The target was ferrous iron transport protein A from Pasteurellaceae, in a sequence that may be only one domain of it: MQPISLLELKKGQSAVINSILHNPEFGSLDSTVTRRLRDLGFCEKTAITVIAHGFLGSPLAVRLANGAQFSLRAQEAAKIQCCRG

The binder was an antibody Fv, a heavy chain (HC) paired with a light chain (LC), and it began as: VH: EVQLVESGGGLVQPGGSLRLSCAASGFTIRDYVMHWVRQAPGKGLEWVGWIIARIDDSDYADSVKGRFTISADTSKNTAYLQMNSLRAEDTAVYYCARVNKHFDYWGQGTLVTVSS VL: DIQMTQSPSSLSASVGDRVTITCRASQDVYRFLAWYQQKPGKAPKLLIYSASTLYSGVPSRFSGSGSGTDFTLTISSLQPEDFATYYCQQGYDGKGTFGQGTKVEIK

The two are predicted to dock like this:
């Protein structure tokens, strides 16, 4: 099944994180953003659920399998690729 | 039917405080990003802030940060805008709006007048 | 903070005219931009989101273009019901900053 961006999930949908991609919008800071996301628990095979979409996808509120909840900017969410179950 | 009803507007002196309410029906506010937007008489729209009640997260425009607080009571399905240290430039119609990628529903607004 | 500047502040046009309104962001907002119509005494209505995507139920005479810092709303053939004030709004930083508005008056 082809992965999709976390931004493409609808409110209330769940998926499994497949990968975290490079986002040129972050320039030289992209590796730092990826490391931060991984430190927060955004890792391969982790379940993620979309709670709410902000204006034009920012902020995006999400919940990880461990129950942790975060708000992401759309640019951060765009890095997270998911496979639906 | 989705509805948003703002209330609590009125006349207040500079330096005073006021709390606005946004009562929602037809949906659960916990499941959406809720926004406040204001419009001074004869002027343009100004974004005030948002709240995500489920995760207790919020953000504010620089013009109101430190003076205004957005909160929600999910048991009453109501969002609030607490306005402190009010200034004449805060005079506006205040709207609440629901967001799911776009501002899909707006209230009719409540007028706040800050004048001595 | 990201500032949004609209031009012109107001205009008068005849029915059938092509009307163009511009919006400039103080920094790159990519395609995170929406356009609204507001009539007196009413809440704003969404016309265009993601810079160029027409919202459901909006007449096809409305179109949006641009990305980055420069954006345009076009009304291809102005109608009497298009008398209103138009706003752009950026969504890049989550703060939802609006432009100051453009008032369109029908002659």
């Amino acid at each position: 099944m082809q992965p999709i961006s976390l931004l493409e999930l609808k409110k209330g949908q769940s998926a499994v994180i497949n990968s975290i991609l490079h986002n040129p919008e972050f320039g030289s800071l992209d590796s730092t953003v990826t490391r931060r996301l991984r430190d927060l628990g955004f890792c391969e095979k982790t379940a993620i659920t979309v709670i709410a979409h902000g204006f034009l996808g920012s902020p995006l509120a999400v919940r990880l399998a461990n129950g942790a909840q975060f708000s992401l900017r759309a640019q951060e969410a765009a890095k997270i690729q998911c496979c639906r179950g | 039917e989705v509805q948003l009803v703002e209330s609590g507007g009125g006349l207040v002196q500079p330096g005073g405080s006021l709390r606005l309410s946004c009562a929602a029906s037809g949906f659960t506010i916990r499941d959406y990003v809720m926004h406040w937007v204001r419009q001074a008489p004869g002027k343009g729209l100004e974004w005030v802030g948002w709240i995500i009640a489920r995760i207790d997260d919020s953000d504010y425009a620089d013009s109101v940060k430190g003076r205004f607080t957005i909160s929600a009571d999910t048991s009453k399905n109501t969002a609030y805008l607490q306005m402190n240290s009010l200034r004449a430039e805060d005079t506006a119609v205040y709207y609440c709006a629901r967001v799911n990628k776009h501002f899909d529903y707006w209230g009719q607004g409540t007028l706040v007048t800050v004048s001595s | 903070d990201i500032q949004m500047t609209q031009s012109p502040s107001s205009l008068s046009a005849s029915v059938g005219d092509r009307v163009t309104i511009t919006c400039r962001a103080s920094q790159d907002v990519y395609r995170f931009l929406a356009w609204y119509q507001q009539k007196p005494g009413k809440a704003p209505k969404l016309l265009i989101y993601s810079a160029s995507t027409l919202y459901s139920g909006v007449p096809s005479r409305f179109s949006g273009s641009g990305s980055g810092t420069d954006f345009t709303l076009t009304i291809s053939s102005l109608q009497p019901e298009d008398f209103a004030t138009y706003y752009c709004q950026q969504g890049y930083d989550g703060k939802g900053t609006f432009g100051q508005g453009t008032k369109v008056e029908i002659k």

Both antibody chains are numbered straight through from their first residue. In the starting complex, the binder sat over a mostly apolar patch of the target. Its centre was the loop from Gly54 to Pro59, flanked by strand residues Ile51, His53, Ala61 and Gln69 to Ser71. HC covered the loop and strands, with Trp50 and Ile52 against Pro59 and Ile55 over Gln69, Phe70 and Ser71. LC reached the other side of the loop and the helical residues Glu25, Ala74 and Gln75. Target charges lay at the rim: Lys11, Glu25, Arg63 and Arg73. Nothing here was measured: the complexes were modelled, and each effect on binding was judged in silico from the computed interface.

The first mutant was HC V99D + HC F103L, both in CDR-H3. Val99 had rested on target Gly54 and Phe55, and Phe103 on Phe55. Under this pair, predicted affinity for the target went down, plainly but not drastically, so the parent was kept. The model gave no reliable placement for either new side chain. One possible reason is that leucine at 103 cannot offer Phe55 an aromatic ring, but the pair does not show which change did the harm.

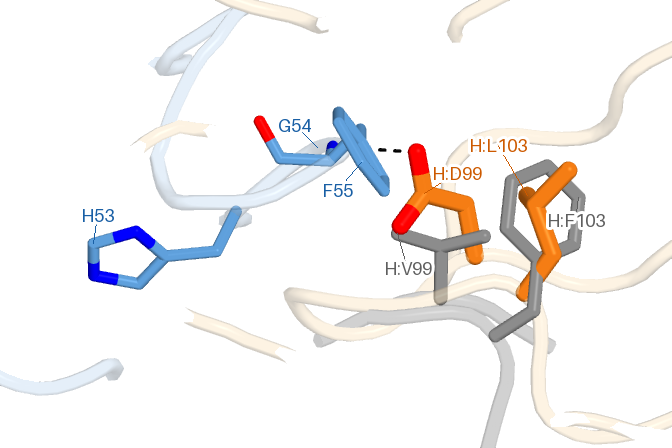
HC V99D and HC F103L near target residues His53, Gly54 and Phe55, with the old side chains in gray, the new ones in orange and the target's residues in blue. The close-ups each come from a single predicted structure, whose polar contacts are dashed; a bond that most other predictions lack is treated as absent in the text.

Next came HC R54E + LC G91F. Arg54, in CDR-H2, lay along target Ile51 with its positive charge uncomfortably near Arg63. Gly91, in CDR-L3, made only light contact with Phe55, Leu56 and Ser58. Interaction with the target was predicted to be strongly disfavoured, and the parent stayed. Neither new residue could be placed with confidence. Removing a like-charge clash might have been expected to help, so the bulk of phenylalanine where glycine had fitted is a plausible culprit, though not an isolated one.

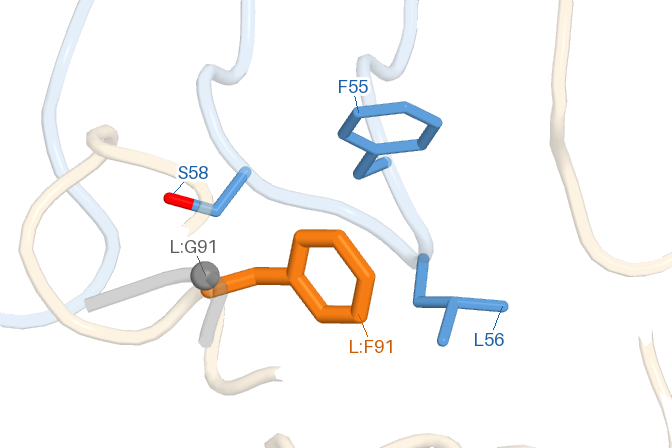
LC G91F beside target residues Phe55, Leu56 and Ser58.

HC V33I + HC N100G followed. Val33, in CDR-H1, had touched target Gly54, while Asn100, in CDR-H3, had only grazed Lys11 and His53. Swapped into the parent, the pair was predicted to boost binding by a large margin, and both changes were carried forward. Ile33 now lay against Ala52 and Pro59, and Gly100 lightly met Phe55. LC moved closer too: Phe32 reached Gly57, and Leu46 and Tyr49 both reached Phe55. In exchange, HC Val99 lost Gly54, and HC Lys101 lost its contact with His53 and a backbone bond with Leu56. The larger apolar side chain at 33 probably suited this greasy surface, but the two changes cannot be credited separately.

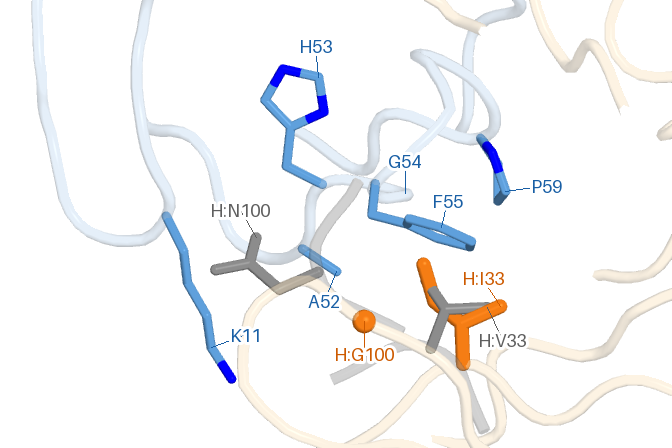
HC V33I and HC N100G with target residues Lys11, Ala52, His53, Gly54, Phe55 and Pro59.

On this new parent, HC W50V + HC I52Y altered two neighbours in CDR-H2. Trp50 covered target Pro59, and Ile52 sat against Pro59 and Ala61. The grip of the mutant on the target was predicted to loosen greatly, and the parent held. The new side chains had no dependable position in the model. Valine offers Pro59 far less surface than tryptophan does, and tyrosine brings a polar hydroxyl to an apolar spot; either could be to blame.

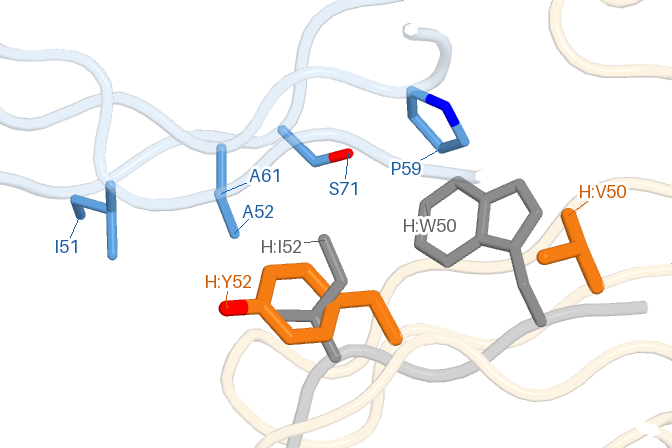
HC W50V and HC I52Y around target residues Ile51, Ala52, Pro59, Ala61 and Ser71.

LC G91S + LC G94T added side chains to two glycines of CDR-L3. In the parent, each glycine's backbone hydrogen-bonded to target Ser58. The pair seemed, by prediction, to hurt binding badly, and it was dropped. The contacts of Ser91 and Thr94 could not be modelled with confidence. Since every residue has a backbone, the likelier trouble was the added bulk where there had been none.

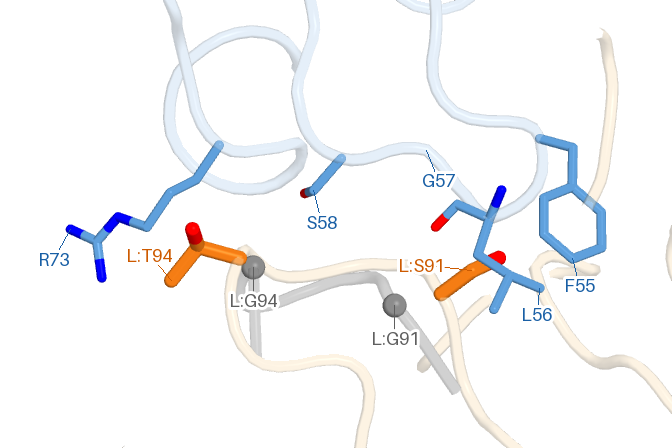
LC G91S and LC G94T laid onto the earlier design's pose, with target residues Phe55, Leu56, Gly57, Ser58 and Arg73.

LC R31D + LC Y92D came next. Arg31, in CDR-L1, had no lasting contact with the target. Tyr92, in CDR-L3, was far busier: it hydrogen-bonded to Glu25, lay over Glu25, Ala74 and Gln75, and made backbone hydrogen bonds to Ser58 and Ala74. Next to the parent, the mutant was predicted to bind the target much worse, and neither change was kept. No trustworthy contacts emerged for the two aspartates. At 92, the swap removed an aromatic ring and put a negative charge near Glu25, which probably mattered more than the change at 31.

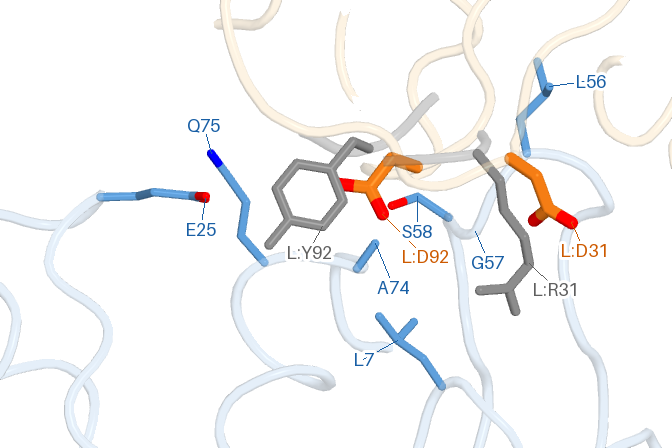
LC R31D and LC Y92D laid onto the earlier design's pose, with target residues Leu7, Glu25, Leu56, Gly57, Ser58, Ala74 and Gln75.

HC V99R + LC D28Y returned to position 99, where valine now touched only Phe55. Asp28, in CDR-L1, lightly brushed Glu25. Predicted affinity went down by a plain margin, and the parent stood. Arg99 still lay on Phe55 and Tyr28 still skimmed Glu25, so the losses appeared elsewhere. HC Asp31 lost its backbone hydrogen bond to Lys11, and LC Tyr30 and Tyr92 lost theirs to Glu25, with Tyr92 turning to Asn23 instead. Those lost polar contacts may account for the drop, though which change caused them is unclear.

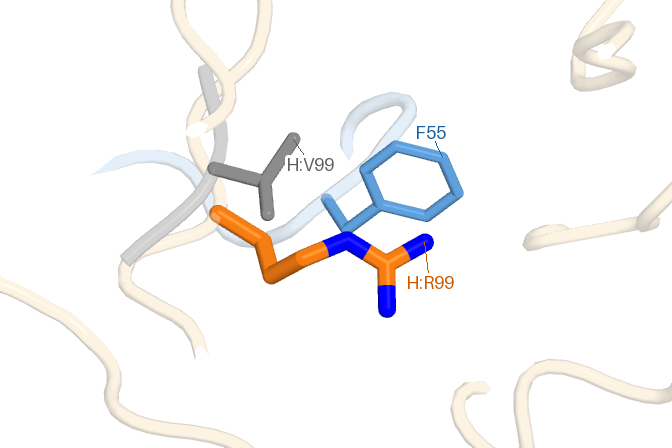
HC V99R beside target residue Phe55.

LC F32I + LC G91Y paired a loss of aromaticity with a gain in size. Phe32, in CDR-L1, nestled against target Leu7, Leu56 and Gly57, and Gly91 used its backbone to bond to Ser58. The model strongly disfavoured the mutant's interaction with the target, so the parent remained. Neither replacement settled into a credible position. Isoleucine is apolar but lacks the flat ring of phenylalanine, and tyrosine is very large for a glycine's place; the pair leaves both explanations open.

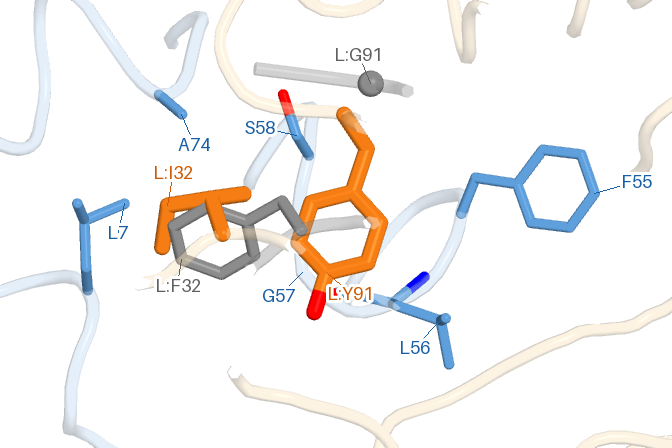
LC F32I and LC G91Y with target residues Leu7, Phe55, Leu56, Gly57, Ser58 and Ala74.

HC G100S + LC G94V replaced one glycine in each chain. Gly100 made slight contact with target Phe55, and the backbone of Gly94 hydrogen-bonded to Ser58. Swapped into the parent, the pair was predicted to impair binding severely, and it went no further. The model was unsure where Ser100 and Val94 would sit. Extra bulk at either glycine is a reasonable suspect, but the two were not tested apart.

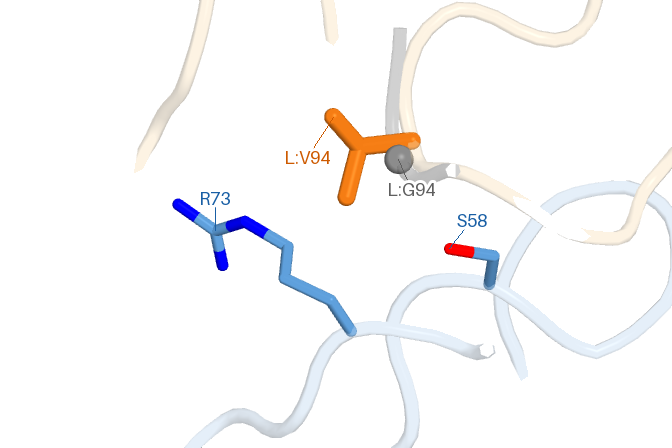
LC G94V beside target residues Ser58 and Arg73.

HC K101Y + LC D93R then changed two residues with only glancing contacts. Lys101, in CDR-H3, met Phe55 lightly; Asp93, in CDR-L3, skirted Ser58, Arg73 and Gln75. The mutant's computed grip on the target loosened greatly, and the parent was retained. Neither new side chain was placed convincingly. Arginine at 93 would bring a positive charge towards Arg73 where a negative one had been, which may have contributed. The effect of tyrosine at 101 remains unexplained.

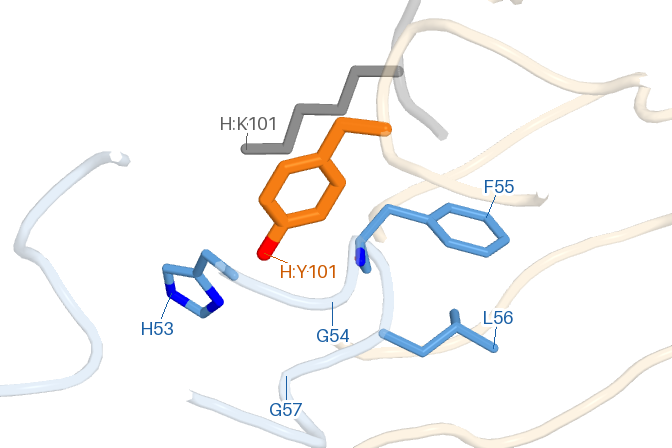
HC K101Y laid onto the earlier design's pose, with target residues His53, Gly54, Phe55, Leu56 and Gly57.

HC V99G + LC Y92D combined a trimmed CDR-H3 with a change already seen in CDR-L3. Val99 sat on Phe55. Tyr92 still held Glu25, Ala74, Gln75 and Ser58, as described above. By prediction, the pair seemed to hurt binding badly, and the parent carried on. Both new residues lacked a reliable modelled position. Y92D had now appeared in two heavily penalised mutants with different partners, which strengthens the case against it, while glycine at 99 gave up the apolar side chain that had met Phe55.

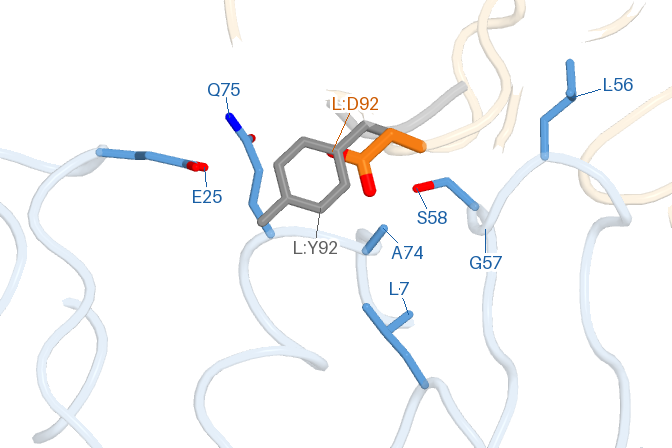
LC Y92D laid onto the earlier design's pose, with target residues Leu7, Glu25, Leu56, Gly57, Ser58, Ala74 and Gln75.

HC W50V + HC I52L was a milder version of the earlier CDR-H2 pair. Trp50 again started on Pro59, and Ile52 on Pro59 and Ala61. Next to the parent, the mutant was predicted to bind much worse, so tryptophan and isoleucine stayed. The model could not fix either side chain with confidence. Leucine is as apolar as isoleucine and the same size, so loss of the large Trp50 ring is the simpler explanation, although a poor fit of leucine's different shape cannot be excluded.

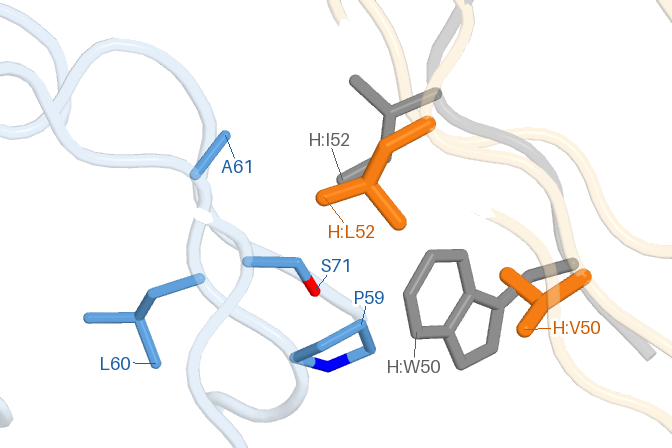
HC W50V and HC I52L around target residues Pro59, Leu60, Ala61 and Ser71.

HC G100N + LC R31H put back the asparagine of the starting design at HC 100. Gly100 had lightly touched Phe55, and Arg31 had no steady partner. Predicted affinity fell sharply, and glycine and arginine were kept. Asn100 skimmed Lys11 and His53, His31 found no lasting contact, and the whole pose shifted. HC Ile33 gained His53 and Val99 regained Gly54, but HC Ile52 lost Pro59, LC Phe32 lost Leu7 and Gly57, and HC Arg54 came close to the like charge of Arg63. The lost apolar contacts may explain the fall. The result fits a preference for glycine at 100 without proving it.

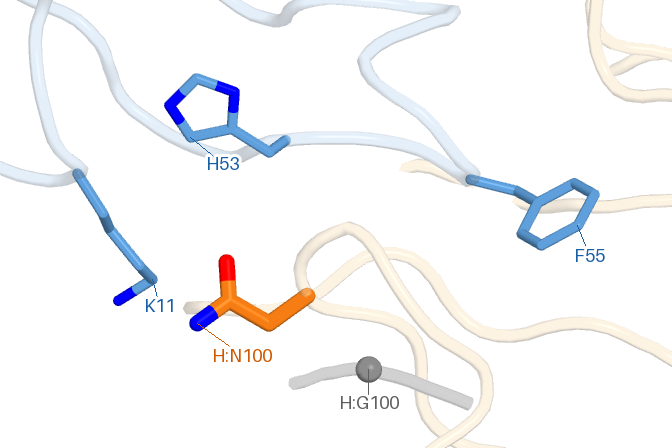
HC G100N near target residues Lys11, His53 and Phe55.

HC V99D + LC T53R tried aspartate at 99 again, this time with Phe103 intact. Val99 rested on Phe55; Thr53, in CDR-L2, had no steady contact with the target. This time the interaction was predicted to be favoured, by a plain margin, and both changes joined the parent. Asp99 lay against Gly54, and its side chain hydrogen-bonded to the backbone of Phe55, something valine cannot do. HC Phe103 also settled on Phe55, while LC Gly91 lost its backbone bond to Ser58. Arg53 still touched nothing steadily, so the new bond at 99 is the likelier source of the gain, though the pair was not split.

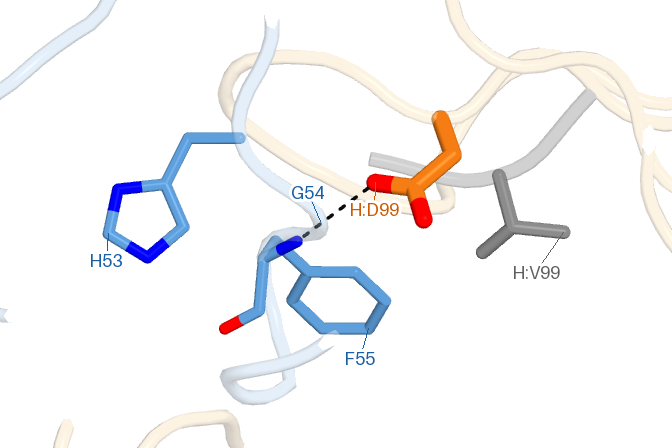
HC V99D with target residues His53, Gly54 and Phe55.

HC I55R + LC Y30W moved to the edges of the site. Ile55, in CDR-H2, lay over Gln69 and Ser71, and Tyr30, in CDR-L1, hydrogen-bonded to Glu25. Swapped into the parent, the pair was predicted to impair binding severely, and it was set aside. That happened despite new contacts: Arg55 hydrogen-bonded to Gln69 and Ser71 and lay along Gln69 and Phe70, while Trp30 reached Ser5, Leu7 and Ala78. Against this, both tyrosine bonds to Glu25 disappeared, LC Asp28 came near that same negative charge, and HC Ile33 and Ile52 lost Ala52 and Ala61 respectively. The contacts do not settle which loss weighed most.

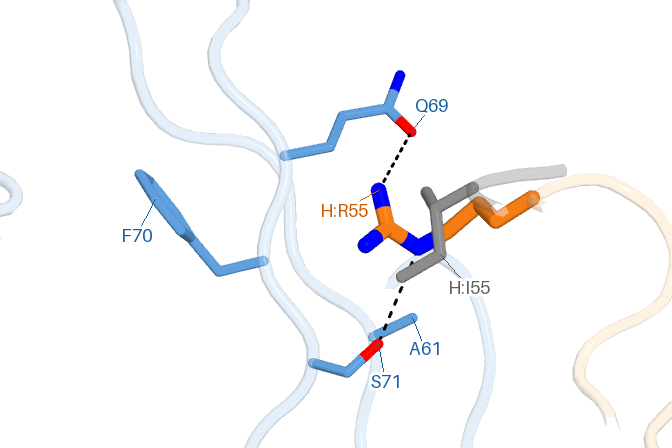
HC I55R with target residues Ala61, Gln69, Phe70 and Ser71.

HC I52M + LC D93Q tested another apolar side chain at 52. Ile52 sat against Pro59 and Ala61, and Asp93 lightly met Ser58, Arg73 and Gln75. The mutant's grip was predicted to loosen greatly, leaving the parent in place. Met52 and Gln93 had no well-defined contacts. Methionine is apolar but longer and more flexible than isoleucine, and glutamine lacks the negative charge that aspartate holds near Arg73; either might matter.

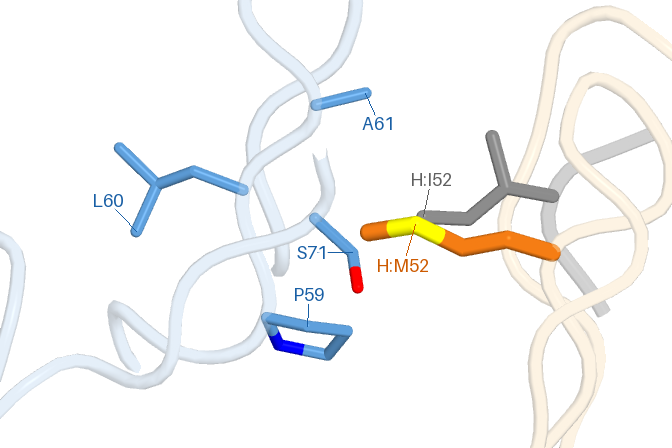
HC I52M around target residues Pro59, Leu60, Ala61 and Ser71.

HC Y32E + HC H102G joined changes in CDR-H1 and CDR-H3. Tyr32 grazed Lys11, and His102 grazed Phe55. The prediction was that the pair hurt binding by a plain margin, so it was not adopted. Glu32 did form a salt bridge with Lys11, and Gly102 lightly met Phe55 and Leu56. HC Gly100 and LC Gly91 also gained backbone bonds, with Phe55 and Ser58. However, HC Phe103 slid from Phe55 to Leu56, and LC Ala34 lost Phe55. That loss of apolar contact may have outweighed the new polar ones.

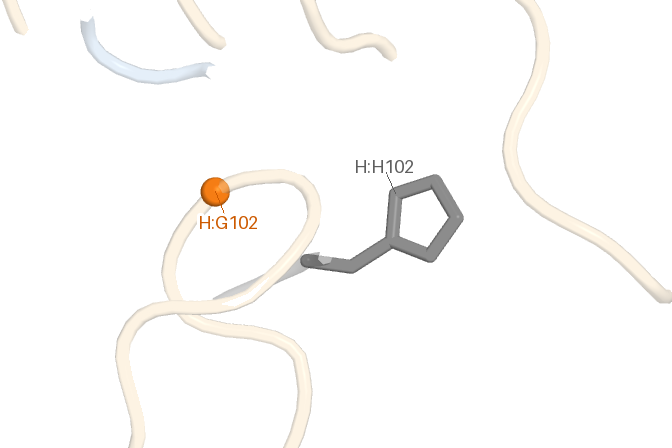
HC H102G, with the old binder laid onto the new pose and no target residue close enough to be drawn.

HC D99Y + LC Y92H changed two well-connected residues together. Asp99 touched Gly54 and hydrogen-bonded to the backbone of Phe55; Tyr92 bonded to Glu25, covered Glu25, Ala74 and Gln75, and reached Ser58 through its backbone. Next to the parent, the mutant was predicted to bind much worse, and both original residues stayed. The model offered no confident contacts for either replacement. Tyrosine cannot supply aspartate's negative charge, and histidine has a smaller ring than tyrosine, so either site could have failed.

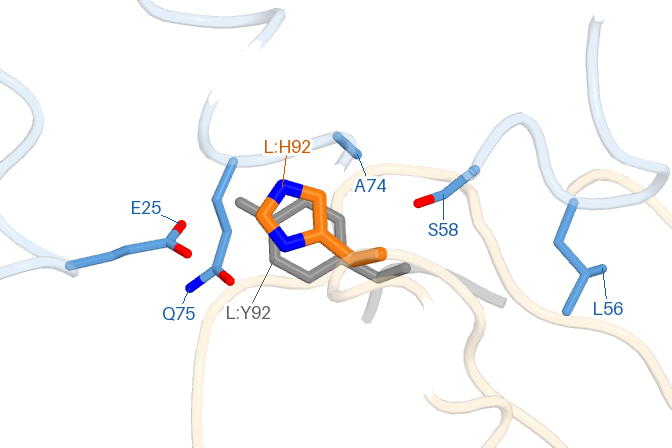
LC Y92H with target residues Glu25, Leu56, Ser58, Ala74 and Gln75.

The best design was therefore the parent carrying HC V33I, HC N100G, HC V99D and LC T53R, predicted to bind far better than the starting antibody, with moderate confidence in its modelled interface: VH: EVQLVESGGGLVQPGGSLRLSCAASGFTIRDYIMHWVRQAPGKGLEWVGWIIARIDDSDYADSVKGRFTISADTSKNTAYLQMNSLRAEDTAVYYCARDGKHFDYWGQGTLVTVSS VL: DIQMTQSPSSLSASVGDRVTITCRASQDVYRFLAWYQQKPGKAPKLLIYSASRLYSGVPSRFSGSGSGTDFTLTISSLQPEDFATYYCQQGYDGKGTFGQGTKVEIK

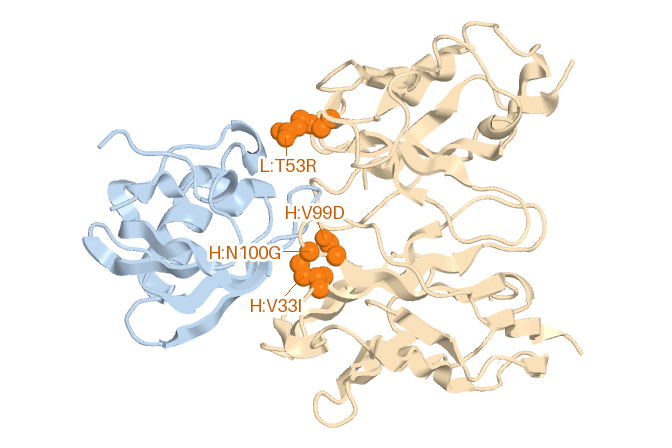
The whole final complex, with the target in pale blue, the binder in pale orange and the side chains that differ from the start as orange spheres.

For this target, the predictions favor an apolar HC surface over Pro59 and its neighbours: isoleucine at 33, tryptophan at 50 and isoleucine at 52. Tyrosine, leucine and methionine at 52 all sat in strongly disfavoured mutants, though always with a partner change. Phe55 is the centre of the site. The predictions favor Phe103 against it and aspartate at HC 99 bonding to its backbone, provided the surrounding contacts stay intact; aspartate at 99 fared poorly when Phe103 was changed too. Glycine looks preferable at HC 100.

On LC, the favored pattern is an aromatic Phe32 against Leu7 and Leu56, tyrosines at 30 and 92 bonding to Glu25, and small glycines at 91 and 94 near Ser58. Every larger residue tried at those two glycines appeared in a strongly disfavoured mutant. An acidic residue at LC 92 is best avoided beside Glu25, as is a positive one at LC 93 near Arg73. Finally, a new salt bridge or hydrogen bond at the rim was not enough when apolar contacts at the centre were lost. Because the changes came in pairs, these are preferences to test one at a time, not settled rules.